# Mutating a nanobody against GlmU

The target is the bifunctional protein GlmU from Ahrensiaceae.

Target sequence: MIGAIVLAAGRSTRFGEENKLLAEWGGKPLVRHVVDAALASQLDRVVVVTGHEPELVEAALQEGIATIQNYEFREGMAGSIRAGSYRLQGHMHVMVLLGDMPLVTSQHIDRMIAAFDGERIVAATCDGEIGNPVLFPKTQFAPLKCLDGDRGARSLMSENSTITVEIGQAAARDFDTQDELIAHSTGPNTS

Starting nanobody, numbered sequentially along the chain: QVQLVESGGGLVQPGGSLRLSCAASGFTLSSADVGWYRQAPGKQRELVARFLTRIVTYYADSVKGRFTISGDNAKNTVYLQMNSLKPEDTAVYYCNAERSPNILDPEEYDYWGQGTQVTVSS

All structures and binding effects described here are model predictions and should not be taken as experimental results.

## Step 1: I103L

I103L, in CDR3, is predicted to be neutral. The binder's Ile103 sits in a largely hydrophobic pocket formed by the target's Met77, Ile81, Val96, Phe136, Leu144 and Ala153. Leucine keeps Val96 and Ala153, including the main-chain hydrogen bond to the latter, and picks up Val134. It loses the rest, while the binder's Leu104 slips off the target's Val134 and Met157. The pocket apparently tolerates a differently branched hydrocarbon, but isoleucine stays.

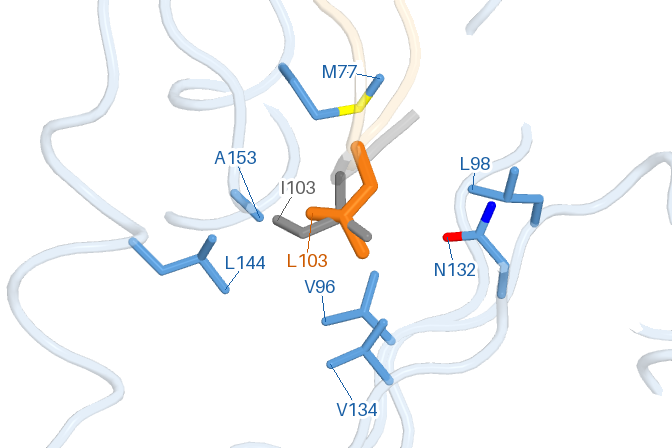
I103L, with the old side chain in gray, the new one in orange and target residues, including Val96, Val134 and Ala153, in blue. These views use one predicted model apiece and draw its polar contacts as dashes; the text follows the consensus of the predictions, so the two can differ.

## Step 2: S30T/L104S/D110Y

S30T/L104S/D110Y is computed to be unfavorable and is dropped. In the working design, Ser30 of CDR1 rests on the target's Asp174. In CDR3, Leu104 covers the target's Ile130 to Asn132, Val134, Arg154 and Met157, and Asp110 forms a salt bridge with its Arg14. The variant has no reliable pose. Losing nonpolar bulk at 104 or charge at 110 could each be costly, but the effects cannot be separated.

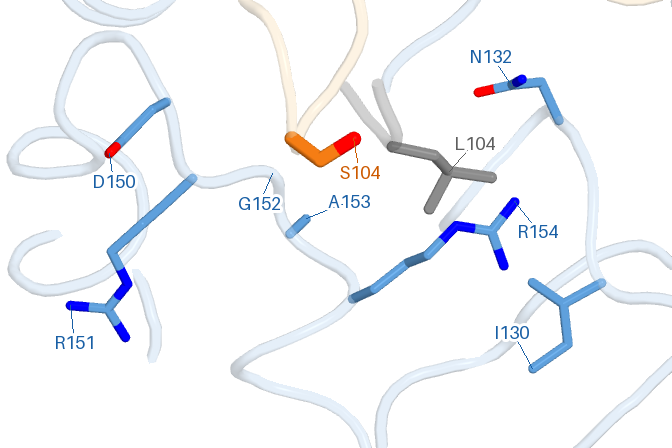
L104S, laid onto the earlier design's pose, near the target's Ile130, Asn132 and Arg154.

## Step 3: Y59N/L104Y/D105L

The combination Y59N/L104Y/D105L is predicted to be deleterious, so the working design stands. Tyr59 in CDR2 has no steady contact to lose. In CDR3, however, tyrosine reshapes the well-packed position 104, and leucine cannot replace the salt bridge from Asp105 to the target's Arg154. The model cannot place this variant with confidence, and any of the mutations may contribute.

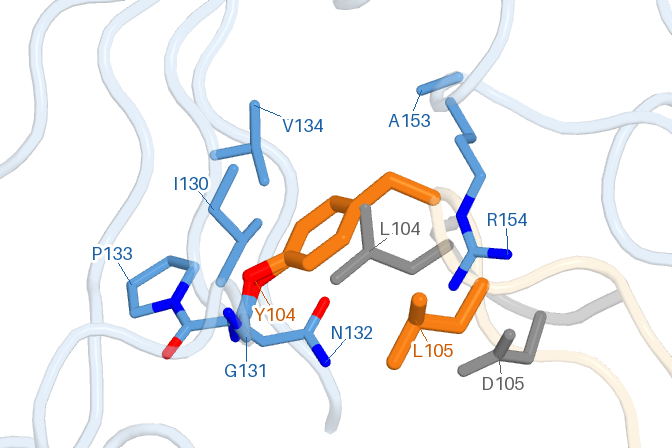
L104Y and D105L beside the target's Ile130, Val134 and Arg154.

## Step 4: R50N/R54K/S100D

R50N/R54K/S100D is computed to be unfavorable and is set aside. Arg54 in CDR2 lies along the target's Ala172 to Phe175 and hydrogen bonds to Gln169 and the Asp174 backbone. Lysine keeps the charge but lacks the flat guanidinium group and its spread of donors. The binder's Arg50 has no steady partner, and its Ser100 only grazes the target's Arg11 and Arg173. Arg54 seems to have most to lose, but with several changes and no dependable pose, that remains an inference.

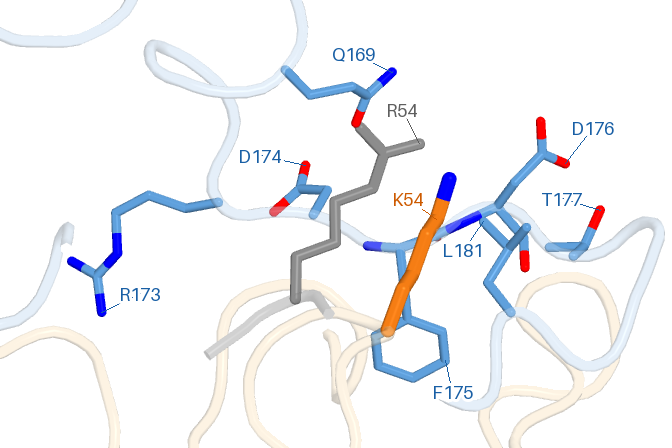
R54K, overlaid on the earlier design's pose, with the target's Gln169, Asp174 and Phe175.

## Step 5: L52Q

For L52Q, in CDR2, the prediction is neutral. Leucine just brushes the target's Lys20 and Ala23, whereas glutamine packs against Lys20. The amide finds no hydrogen bond across the interface, which may be why the closer contact earns nothing. Leu52 is retained.

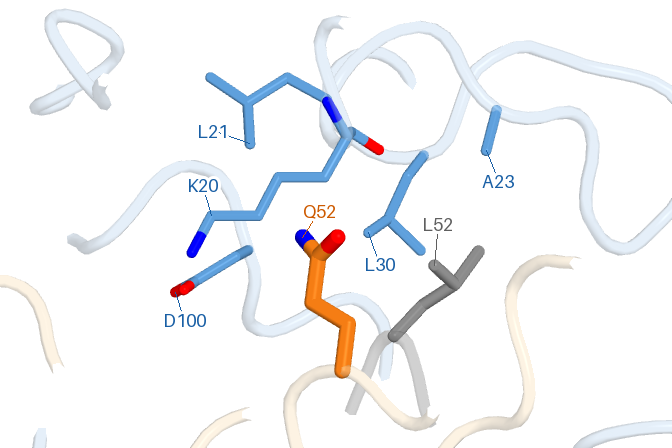
L52Q next to the target's Lys20 and Ala23.

## Step 6: I55F

I55F, also in CDR2, is predicted to be neutral. Both side chains pack on the target's Leu103, and the ring reaches Gln169 as well. Elsewhere, the binder's Ser30 gains the target's Phe175 while Arg54 loses its packing on Arg173. This looks like an even trade at a site with room for either hydrophobe, and Ile55 remains.

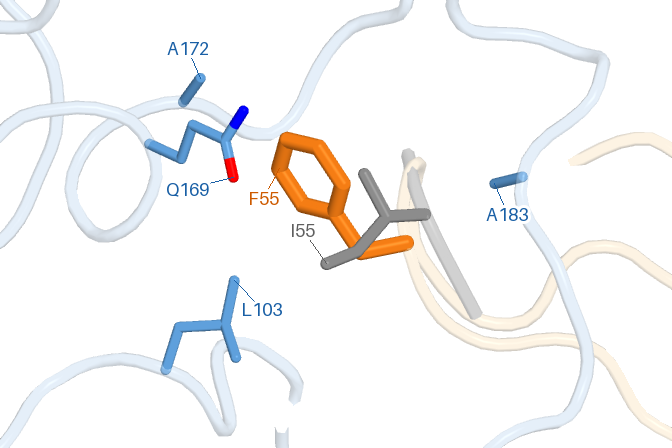
I55F with the target's Leu103 and Gln169.

## Step 7: N102S

N102S, in CDR3, is computed to be favorable. Serine packs on the target's Leu98, as asparagine does, but the pose shifts. The binder's Ser100 gains a hydrogen bond to the target's Lys20 and a backbone-mediated one with Arg173, while Arg54 leaves Ala172. A smaller side chain beside the pocket-filling Ile103 plausibly lets the loop settle where these bonds can form. The variant becomes the working design.

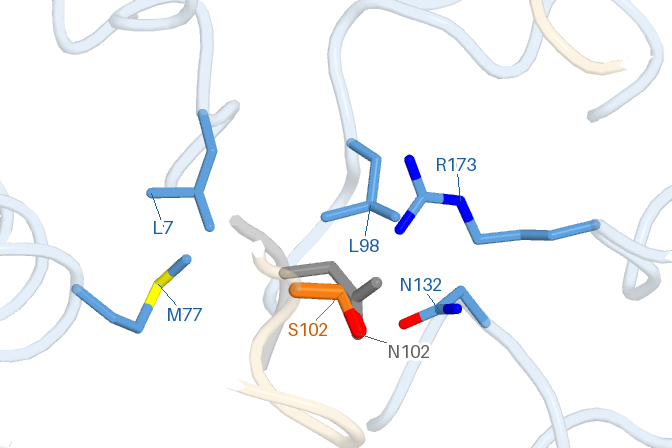
N102S among the target's Met77, Leu98 and Arg173.

## Step 8: T57L/Y58Q/E107R

T57L/Y58Q/E107R is predicted to be beneficial, and all three mutations are carried forward. In CDR2, Tyr58 only skims the target's Glu18, whereas Gln58 hydrogen bonds to it, as suits an amide facing a carboxylate. Position 57 stays marginal, trading a light touch on the target's Ser185 for Thr186 and Pro188. In CDR3, neither Glu107 nor Arg107 has a steady partner here, and Asp105 loses its salt bridge to the target's Arg154. The new hydrogen bond is an attractive explanation, though no variant isolates it.

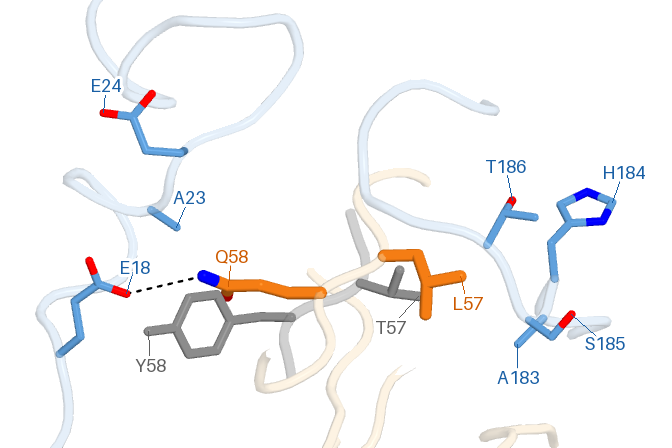
T57L and Y58Q near the target's Glu18, Ser185 and Thr186.

## Step 9: T28H/L104E/D110G

T28H/L104E/D110G is predicted to be strongly deleterious and is discarded. Thr28 in CDR1 has only a glancing contact with the target's Asp176, but the CDR3 residues are well engaged. Glutamate puts a charge where Leu104 packs against the target's Ile130, Val134 and Met157. Glycine removes the salt bridges that Asp110 now makes with the target's Arg11 and Arg14, although it also relieves a close approach to the like-charged Glu17. No credible pose emerges, and the cost cannot be assigned to one mutation.

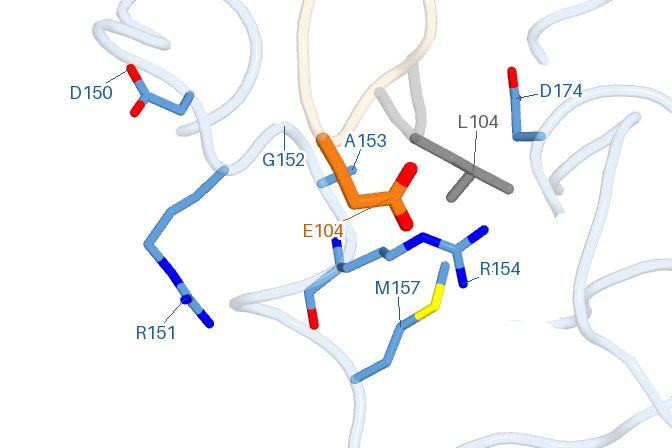
L104E, placed on the earlier design's pose, near the target's Ala153, Arg154 and Met157.

## Step 10: Y59T

On its own, Y59T is computed to be unfavorable. Neither side chain at this CDR2 position holds a steady contact with the target, so the interface does not explain the result. Tyrosine may support the nanobody's own structure, which would also fit the outcome of the Y59N combination. Tyr59 is kept.

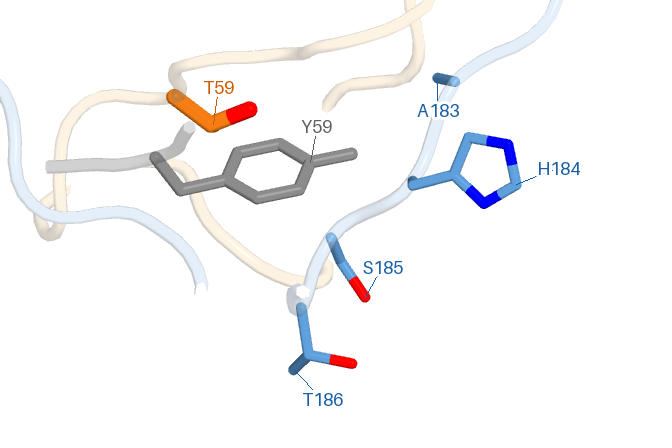
Y59T with the target's Ala183 to Thr186.

## Step 11: I103Y

The predicted effect of I103Y is neutral. Tyrosine preserves isoleucine's packing on the target's Ile81, Val96, Val134 and Phe136 and the main-chain bond to Ala153. It gives up Leu144, adds packing on Met77, Leu98, Asn132 and Ala153, and hydrogen bonds to Asn132.

Farther away, the binder's Tyr37 bonds to the target's Glu17 and Arg107 pairs with Asp176, but Ser100 loses its bond to Arg173 and Pro101 leaves Met77. The pocket seems to accept a ring, with gains and losses cancelling, so Ile103 stays.

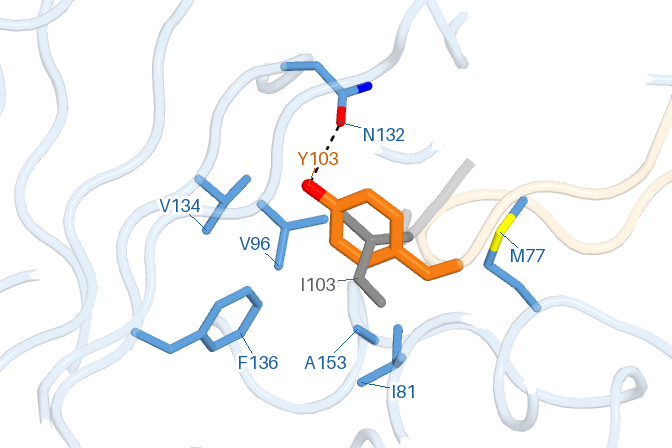
I103Y surrounded by the target's Ile81, Val96, Asn132, Val134 and Phe136.

## Step 12: I103N

I103N is computed to be strongly unfavorable and is not kept. It replaces the hydrocarbon that fills the target's Ile81, Val96, Val134, Phe136 and Leu144 pocket with a short polar amide, and the model no longer settles on a pose. An amide is costly to strip of water and offers little nonpolar surface in return. Since leucine and tyrosine are both tolerated, hydrophobic bulk appears to matter more than exact shape.

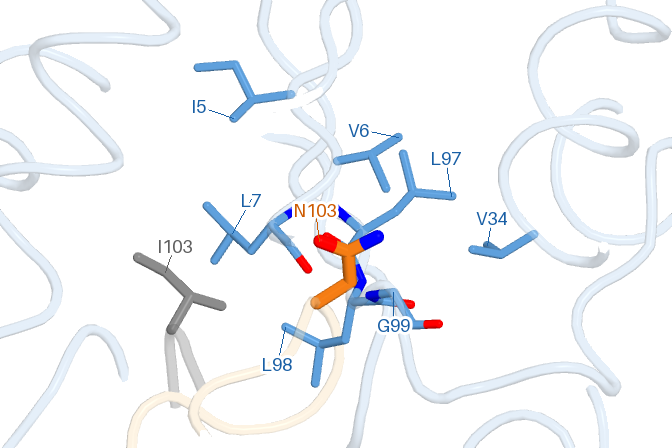
I103N, superposed on the earlier design's pose, near the target's Leu7, Leu97 and Leu98.

## Step 13: Y109F

Y109F, in CDR3, is predicted to be neutral. Tyrosine makes only fleeting contact with the target's Arg11, and phenylalanine makes no steady contact, so the hydroxyl seems to contribute little. In CDR2, Ile55 gains the target's Pro102 while Thr53 loses Asp100. The working design is unchanged.

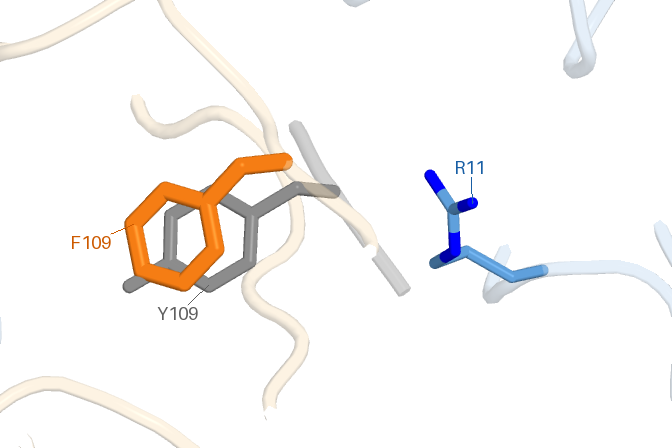
Y109F beside the target's Arg11.

## Step 14: L104W

L104W is computed to be neutral. Tryptophan covers much the same target surface as leucine, exchanging Asn132 for Ala153, and hydrogen bonds to the Gly131 backbone. The cost may fall on its neighbors, since the binder's Ser102 loses the target's Leu98 and Ile103 loses Ile81. Bulk is evidently tolerated at 104, so size alone is unlikely to explain the outcome of the L104Y combination. Leucine is retained.

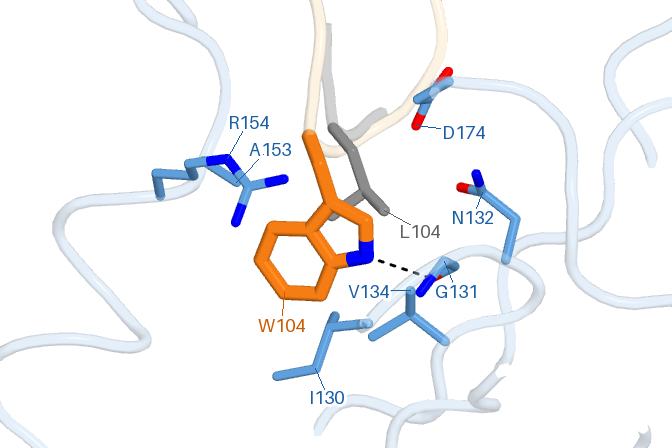
L104W against the target's Ile130, Gly131, Val134 and Arg154.

## Step 15: A32Y

A32Y, in CDR1, is predicted to be beneficial and joins the working design. Neither residue steadily touches the target, and the only contact change is that the binder's Pro101 leaves the target's Met77. The contacts therefore do not account for the gain. The ring might brace the nanobody's own loops, but that is conjecture.

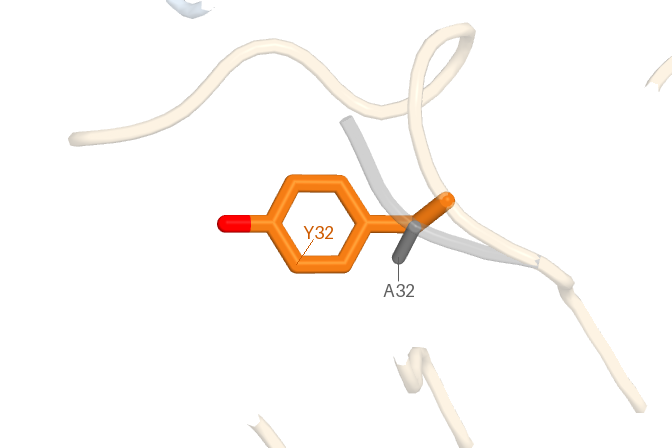
A32Y, with no target residue close enough to be drawn.

## Step 16: E98D

E98D, in CDR3, is predicted to be neutral. Glutamate forms a salt bridge with the target's Arg14, while the shorter aspartate packs and pairs with Arg11 instead. The binder's Ile55 also gains the target's Pro102. Either acid apparently finds a partner on this basic loop, and Glu98 stays.

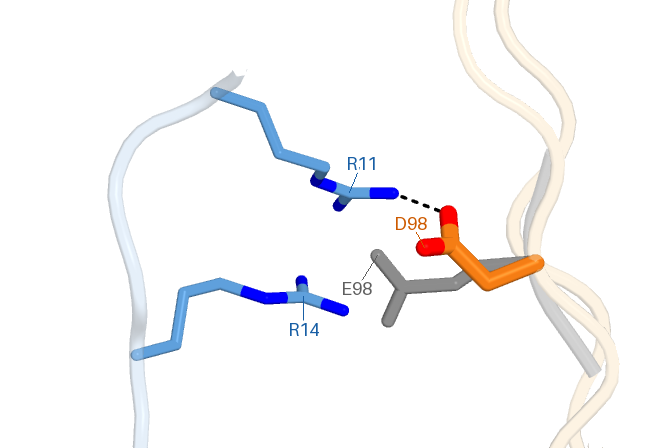
E98D with the target's Arg11 and Arg14.

## The final design

The best design carries A32Y/T57L/Y58Q/N102S/E107R. It is computed to be far more favorable than the start, with a confidently predicted interface.

Final sequence: QVQLVESGGGLVQPGGSLRLSCAASGFTLSSYDVGWYRQAPGKQRELVARFLTRIVLQYADSVKGRFTISGDNAKNTVYLQMNSLKPEDTAVYYCNAERSPSILDPREYDYWGQGTQVTVSS

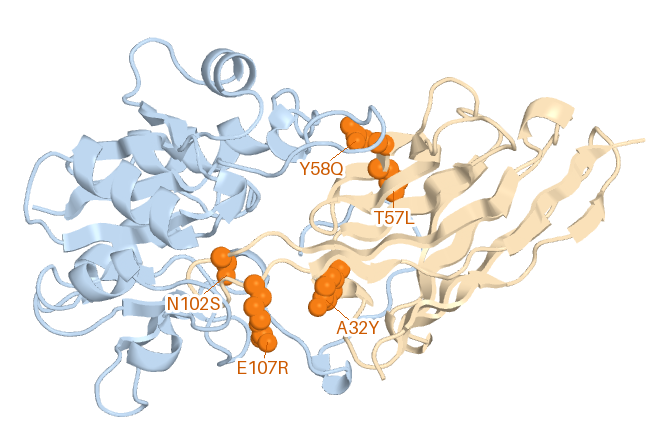
The final complex, with the target in pale blue, the binder in pale orange and the side chains that differ from the start as orange spheres.

## What this target wants from a binder

Above all, the predictions favor a CDR3 that puts a substantial hydrophobic side chain at 103, in the pocket built on the target's Val96, Val134 and Phe136 strand residues, with a main-chain bond to Ala153. Leucine or tryptophan suits position 104, over the target's Ile130, Val134 and Met157. Extra bulk at either position brings no predicted gain. At 102, serine is preferred to asparagine, and in the final model it hydrogen bonds to the target's Asp174.

Around this core, the modelled interface pairs opposite charges. The binder's Glu98, Glu108 and Asp110 meet the target's Arg11 and Arg14, its Asp33 meets Lys20, and its Arg99 meets Asp174. CDR2 supplies hydrogen bonds from Arg54 to the target's Gln169 and from Gln58 to Glu18, with Ile55 and Val56 packing on Trp25. The framework's Tyr37, Arg45 and Trp112 gather around the target's Phe15. Tyrosines at the binder's 32 and 59 are favored even without steady contacts.

The clearest thing the predictions disfavor is a small polar residue at 103. Serine or glutamate at 104, loss of the acid at 110 and replacement of Arg54 also merit caution, though each appears only alongside other mutations.